A methionine near the end of a helix, just ahead of a proline-rich loop, marked the site on the target endonuclease where a nanobody was modelled. All structures and effects described here are predictions from a structural model, plausible but not verified by experiment.

Target sequence: MKIVWHSLPDFPDYEINRMGQIRRKSTGRVLKPFDDRRGYLRVSLNGKNVKVHILVAKMFVPNPHGYPIVDHKKGNKHDNRASQLEWCTIAENTRRAHALGLYPPPQEER

Starting nanobody sequence: QVQLQESGGGLVQPGGSLRLSCAASGTGPLSYNVGWYRQAPGKERELVASISYAGNTEYAESVEGRFTISRDNVKNTLYLQMNSLKPEDTAMYYCRDVRRKSWGQGTQVTVSS

Predicted starting complex, target first:
Amino acid sequence: MKIVWHSLPDFPDYEINRMGQIRRKSTGRVLKPFDDRRGYLRVSLNGKNVKVHILVAKMFVPNPHGYPIVDHKKGNKHDNRASQLEWCTIAENTRRAHALGLYPPPQEER
Amino acid sequence: QVQLQESGGGLVQPGGSLRLSCAASGTGPLSYNVGWYRQAPGKERELVASISYAGNTEYAESVEGRFTISRDNVKNTLYLQMNSLKPEDTAMYYCRDVRRKSWGQGTQVTVSS
Repeated sequence: MKIVWHSLPDFPDYEINRMGQIRRKSTGRVLKPFDDRRGYLRVSLNGKNVKVHILVAKMFVPNPHGYPIVDHKKGNKHDNRASQLEWCTIAENTRRAHALGLYPPPQEER
Repeated sequence: QVQLQESGGGLVQPGGSLRLSCAASGTGPLSYNVGWYRQAPGKERELVASISYAGNTEYAESVEGRFTISRDNVKNTLYLQMNSLKPEDTAMYYCRDVRRKSWGQGTQVTVSS
């Protein structure tokens, strides 16, 4: 399958593909993402640090219900392929965090 | 600021076709995620189709295979090709920028023999 590069409308000097790669249009240089200490990968575009998964989802993942959250289907925050991302509600994102054991039990019952 | 204007509706016989257009006015492109919605008299507004900036699509089950959503990011225009129209498709059709909750005036589609 051919990888197609698309210009970012908010950052027209840059292009993005469905695998989550971002490059500078003028040079073809693929940017090296950095981890934001919470596991999300970011790139610097014209001095602004932006989350890679948000850019990928905006470009490649339909959002018919206008959901506010982009989440990783399998929890791998470094896997920003469009196929691994979904738009979801705040409630759905919270339920996934509970299923992963991220919420401690109430202290007054312990 | 983006304002949306629908056009292309009309009266058509069952089995006919129509092509709806939605043009963005003002400065700037259509939003990343846009879609078509419809509302029949006495019913709630429902999703018809949505499209991402790169052209990935999602359709309501009732229109899949008959309707095609598309966008032209150079012209900042959203389209809906409606084929094999049925009386049940009669509704006011709206384009929408899902991020900003922008609604146009709508364009009426009436499918009647």

Residues were numbered sequentially along each chain, without an antibody scheme. Each candidate was compared with the parent sequence, the best design up to that point.

The first candidate carried Asn33→Gln in CDR1, where asparagine hydrogen-bonded to the backbone of target Lys58 and Asn63. The variant showed improved predicted binding and became the parent sequence. Glutamine kept those bonds, added others to the backbone of target Ala57 and Val61, and packed against Pro62. Its extra methylene probably brought the amide within reach of more exposed backbone.

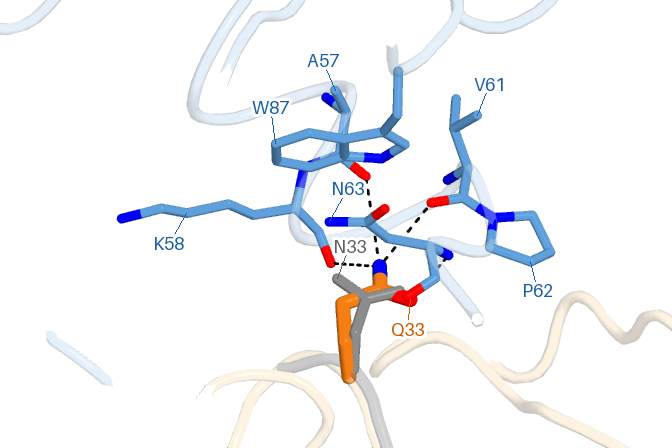
Asn33→Gln near target Ala57, Lys58 and Val61 to Asn63, with the old side chain gray, the new one orange and target residues blue. Only one of the repeated predictions is pictured each time, with dashes for its possible hydrogen bonds; the description keeps to bonds found in a majority of the models.

Val98→Ile altered a CDR3 residue resting on target Asn63 and Gly66. Put simply, it made the binder stick less tightly in the model. Isoleucine touched target Pro64 instead, suggesting that the larger side chain did not fit valine's place against the loop.

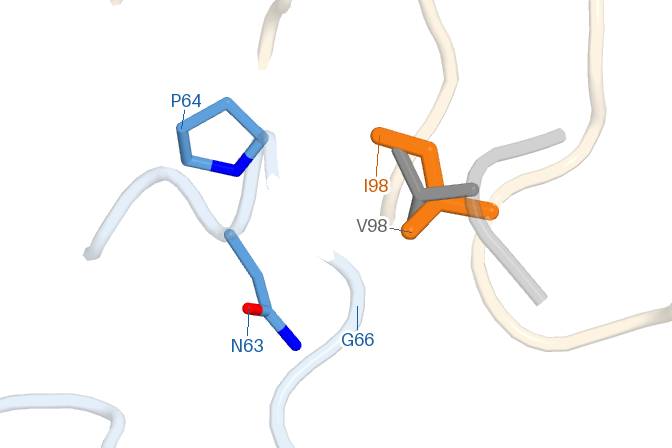
Val98→Ile beside target Asn63, Pro64 and Gly66.

Pro29→Leu replaced a CDR1 proline that lay against target Pro9. The computed interaction was weaker than that of the parent sequence. Leucine made no lasting contact, and losing the rigid ring may also have loosened CDR1.

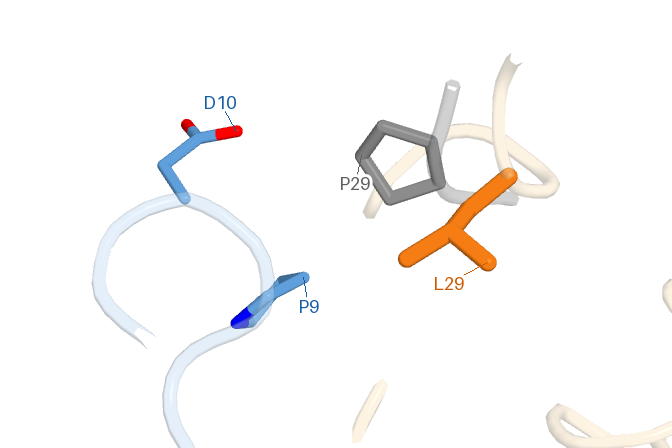
Pro29→Leu near target Pro9 and Asp10.

Ser52→Thr changed a CDR2 serine that hydrogen-bonded to the backbone of target Met59 and touched Phe60. The variant showed improved predicted binding, and the substitution was carried forward. Threonine kept the bond and packed along the target from Met59 to Pro62, while binder Ala54 gained contact with Met59. The added methyl group likely filled spare room without sacrificing the hydroxyl.

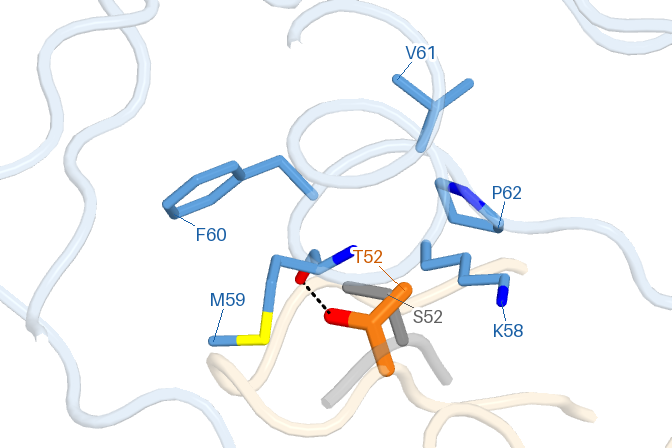
Ser52→Thr with target Lys58 to Pro62.

The adjacent substitution, Tyr53→Thr, removed a ring that leaned on target Pro9 and Met59. The binder was predicted to stick about as tightly as before, so the parent sequence stood. Threonine reached the same residues, implying that a ring was not required.

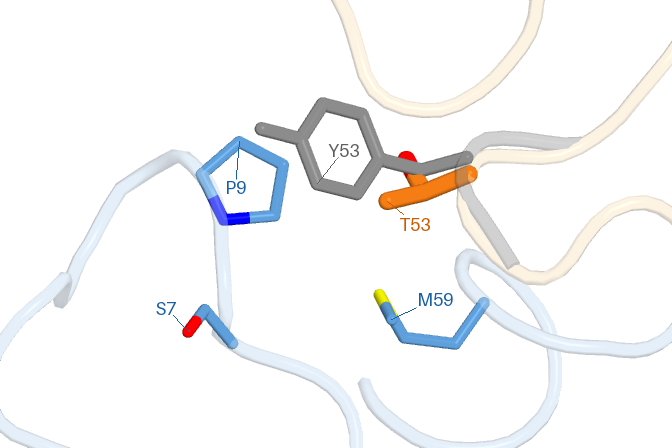
Tyr53→Thr beside target Ser7, Pro9 and Met59.

Tyr32→Leu replaced a CDR1 tyrosine that packed against target Pro9, Asp10, Lys58 and Met59 and hydrogen-bonded to Asp10. With it, the binder formed a weaker modelled interaction than the parent sequence did. Leucine retained only Pro9 and Lys58, probably because it was shorter and lacked a polar tip.

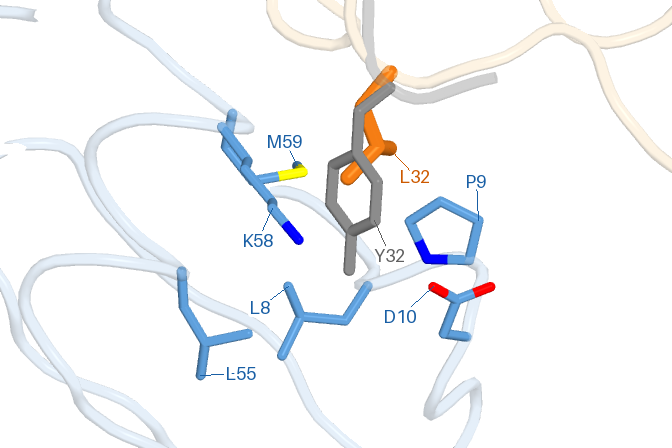
Tyr32→Leu among target Pro9, Asp10, Lys58 and Met59.

Tyr32→Ile placed a β-branched side chain among the same target residues. This variant showed greatly reduced predicted binding. Isoleucine touched Pro9, Lys58 and Met59 but lost Asp10. The contacts did not explain why it fared worse than leucine.

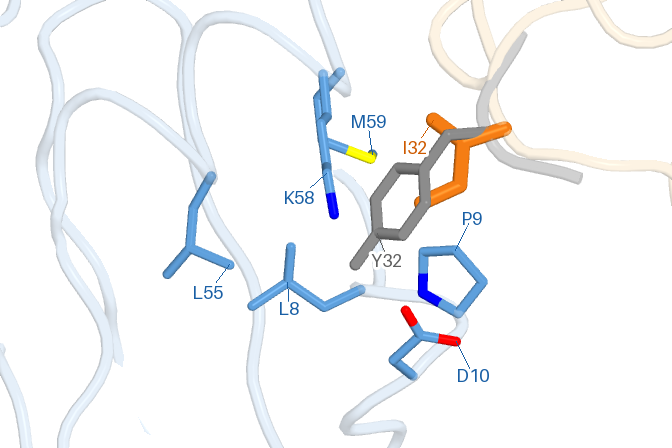
Tyr32→Ile with target Pro9, Asp10, Lys58 and Met59.

Tyr32→Phe removed only the hydroxyl that bonded to target Asp10. The binder was expected to stick far less tightly. The ring kept all its packing partners, which pointed to the missing hydrogen bond as the likely cause.

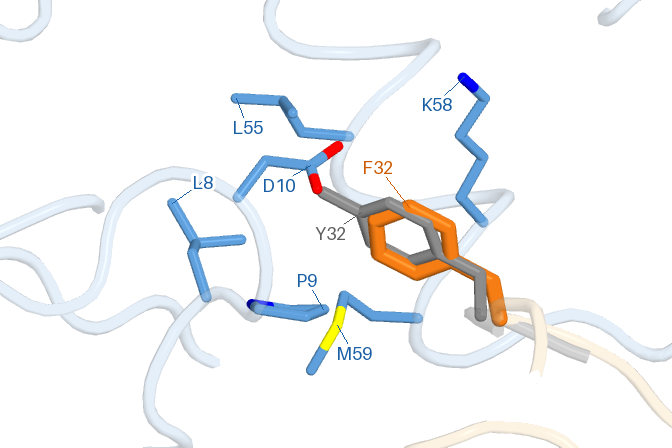
Tyr32→Phe near target Pro9, Asp10, Lys58 and Met59.

Arg99→Asn neutralized a CDR3 residue that had no persistent target contact in this parent sequence. The predicted interaction roughly matched that of the parent, and the substitution was not kept. Asparagine likewise made no stable contact.

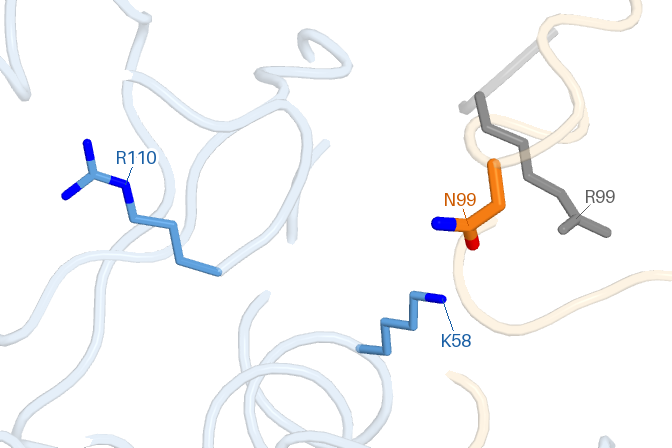
Arg99→Asn with target Lys58 and Arg110.

Glu58→Lys reversed the charge of a binder CDR2 residue lying against target Pro62 and Pro64. The variant showed improved computed binding and became the parent sequence. Lysine touched only Pro62 and formed no salt bridge, so its contacts did not account for the gain. A broader electrostatic effect was possible.

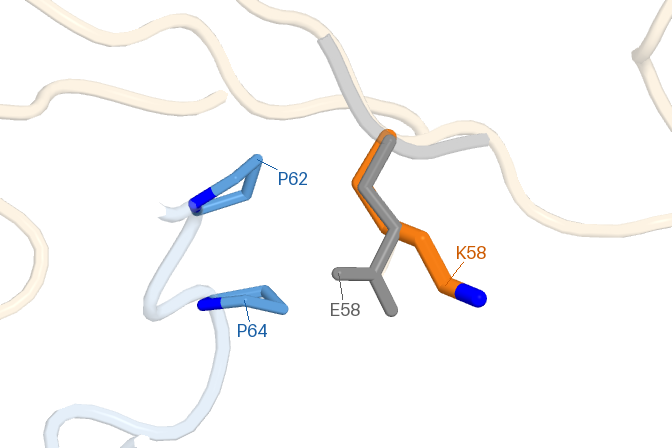
Binder Glu58→Lys beside target Pro62 and Pro64.

Ala54→Ser added a hydroxyl to a CDR2 residue that nestled against target His6, Met59 and Phe60 and made a backbone-to-backbone hydrogen bond with Met59. In the model, the binder stuck much less tightly. No reliable binding arrangement emerged, leaving the cause uncertain, although a polar group may have been poorly suited to this largely nonpolar spot.

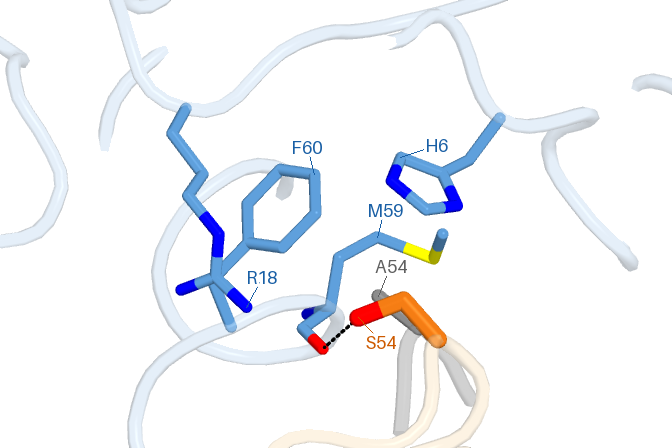
Ala54→Ser near target His6, Arg18, Met59 and Phe60.

Ser50→Gln enlarged a CDR2 residue in contact with target Pro64. The resulting interaction was predicted to be far weaker than that of the parent sequence. The model could not place this binder with confidence, perhaps because glutamine crowded the target loop.

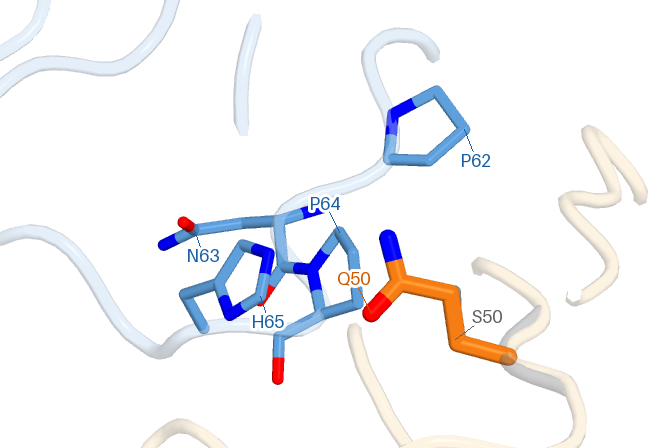
Ser50→Gln, laid onto the parent's pose, beside target Pro62 to His65.

Gln33→Tyr exchanged the amide that bonded to the backbone of target Ala57, Lys58, Val61 and Asn63 for an aromatic ring. The variant showed reduced predicted binding. Tyrosine packed along target Pro62 to Pro64 but kept only the bond to Asn63, and binder Tyr37 and Ser50 lost their hold on Pro64. The bulky ring apparently disturbed the fit while offering less hydrogen bonding.

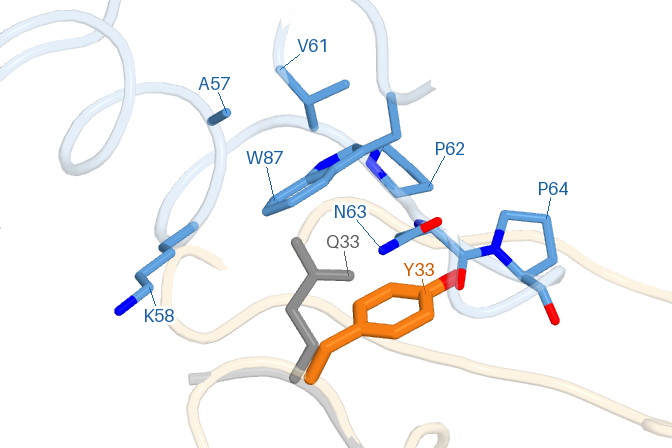
Gln33→Tyr with target Ala57, Lys58 and Val61 to Pro64.

Tyr53→Arg introduced a charge where the binder rested on target Pro9 and Met59. It made the binder stick far less tightly in the prediction, and no dependable pose was found. Since threonine had been tolerated, a long, charged side chain may have been the problem on this nonpolar patch.

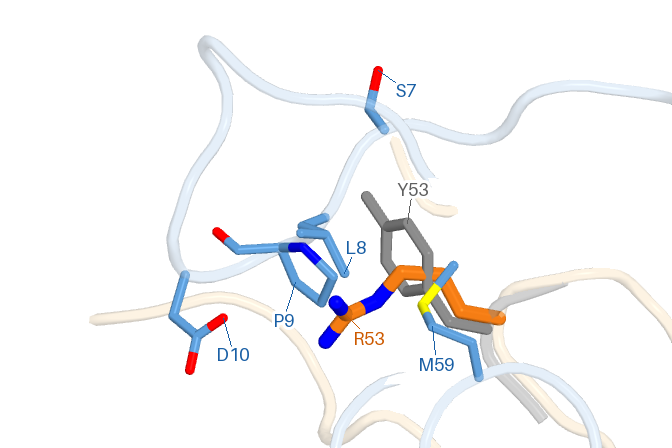
Tyr53→Arg, laid onto the parent's pose, near target Ser7 to Asp10 and Met59.

Tyr32→Asp put a short acid in place of the tyrosine that spanned target Pro9, Asp10, Lys58 and Met59. The computed interaction fell below that of the parent sequence. Aspartate touched only target Lys58, without a salt bridge. Like the other replacements here, it lacked the bond to Asp10, though why it cost less than phenylalanine was unclear.

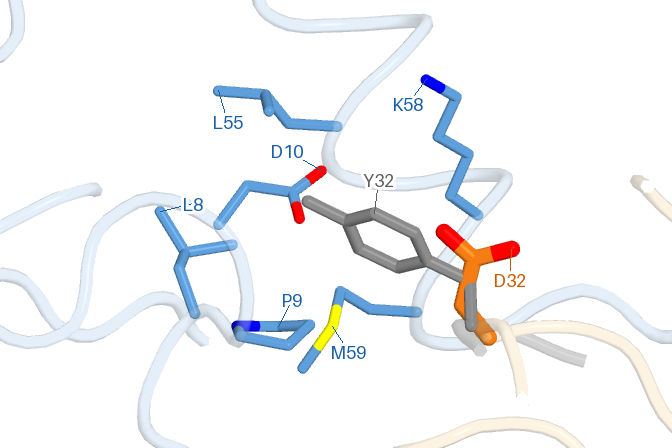
Tyr32→Asp among target Pro9, Asp10, Lys58 and Met59.

Arg99→Thr was tested in a parent sequence whose arginine now touched target Gly66, hydrogen-bonded to its backbone and formed a salt bridge with Glu109. The variant showed essentially unchanged predicted binding and was not adopted. Threonine lost all these contacts, suggesting that they contributed little.

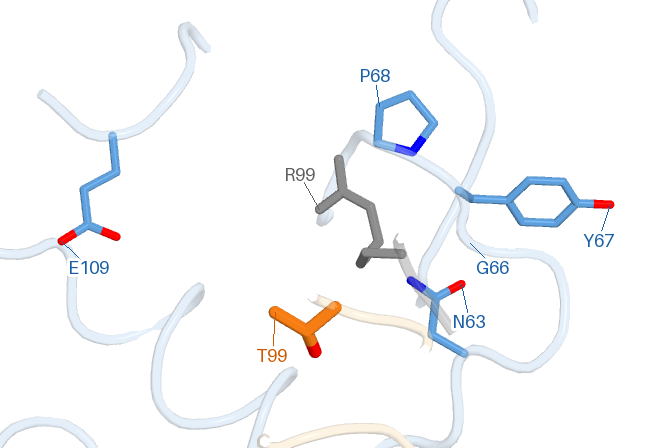
Arg99→Thr near target Asn63, Gly66 and Glu109.

Ala54→Ile brought more bulk to the alanine's contact with target His6, Met59 and Phe60. The binder was predicted to stick less tightly. Isoleucine still touched His6 and Phe60, but both it and binder Thr52 lost their hydrogen bonds to the Met59 backbone. The larger side chain probably pushed CDR2 away from the helix.

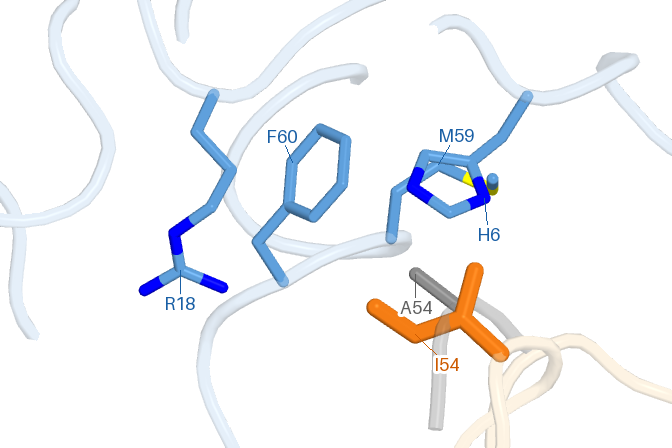
Ala54→Ile beside target His6, Arg18, Met59 and Phe60.

Ala54→Gly removed the methyl group from that same contact. The modelled interaction was weaker than that of the parent sequence. Glycine kept the backbone bond to target Met59 and, along with binder Asn56, gained a hydrogen bond to target Arg18. These evidently did not make up for the lost packing.

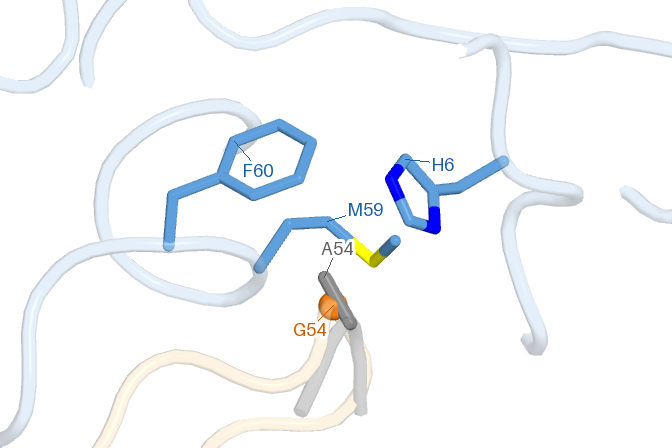
Ala54→Gly with target His6, Met59 and Phe60.

The best design overall carried Asn33→Gln/Ser52→Thr/Glu58→Lys. Its interface was modelled with confidence, and its predicted binding was far better than that of the starting nanobody.

Final nanobody sequence: QVQLQESGGGLVQPGGSLRLSCAASGTGPLSYQVGWYRQAPGKERELVASITYAGNTKYAESVEGRFTISRDNVKNTLYLQMNSLKPEDTAMYYCRDVRRKSWGQGTQVTVSS

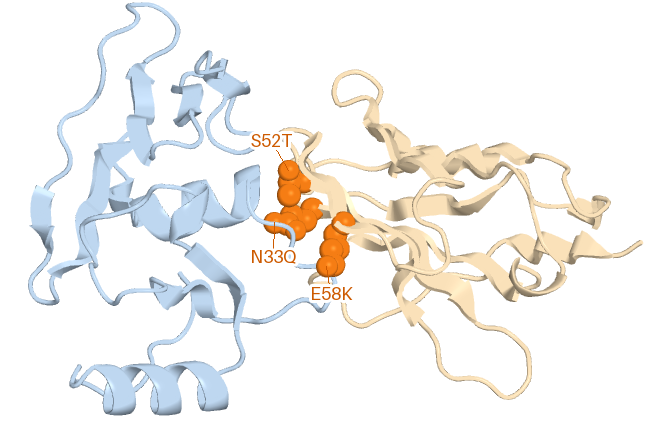
The final complex, with the target pale blue, the binder pale orange and the side chains that differ from the start as orange spheres.

Overall, the predictions favored a binder that hydrogen-bonded to the target's backbone from Ala57 to Pro64 and packed closely around Met59 and Phe60. In CDR1, this called for glutamine's long amide at position 33, tyrosine at 32 with its hydroxyl reaching target Asp10, and proline at 29. In CDR2, it meant compact side chains: serine at 50, threonine at 52 and alanine at 54. Position 53 accepted tyrosine or threonine, and lysine was preferred to glutamate at binder position 58 for reasons that remained unclear. In CDR3, valine suited position 98, while 99 tolerated neutral polar replacements. The predictions argued against removing the Tyr32 hydroxyl, adding bulk at 50 or 98, placing tyrosine at 33 or arginine at 53, and making position 54 larger, smaller or more polar.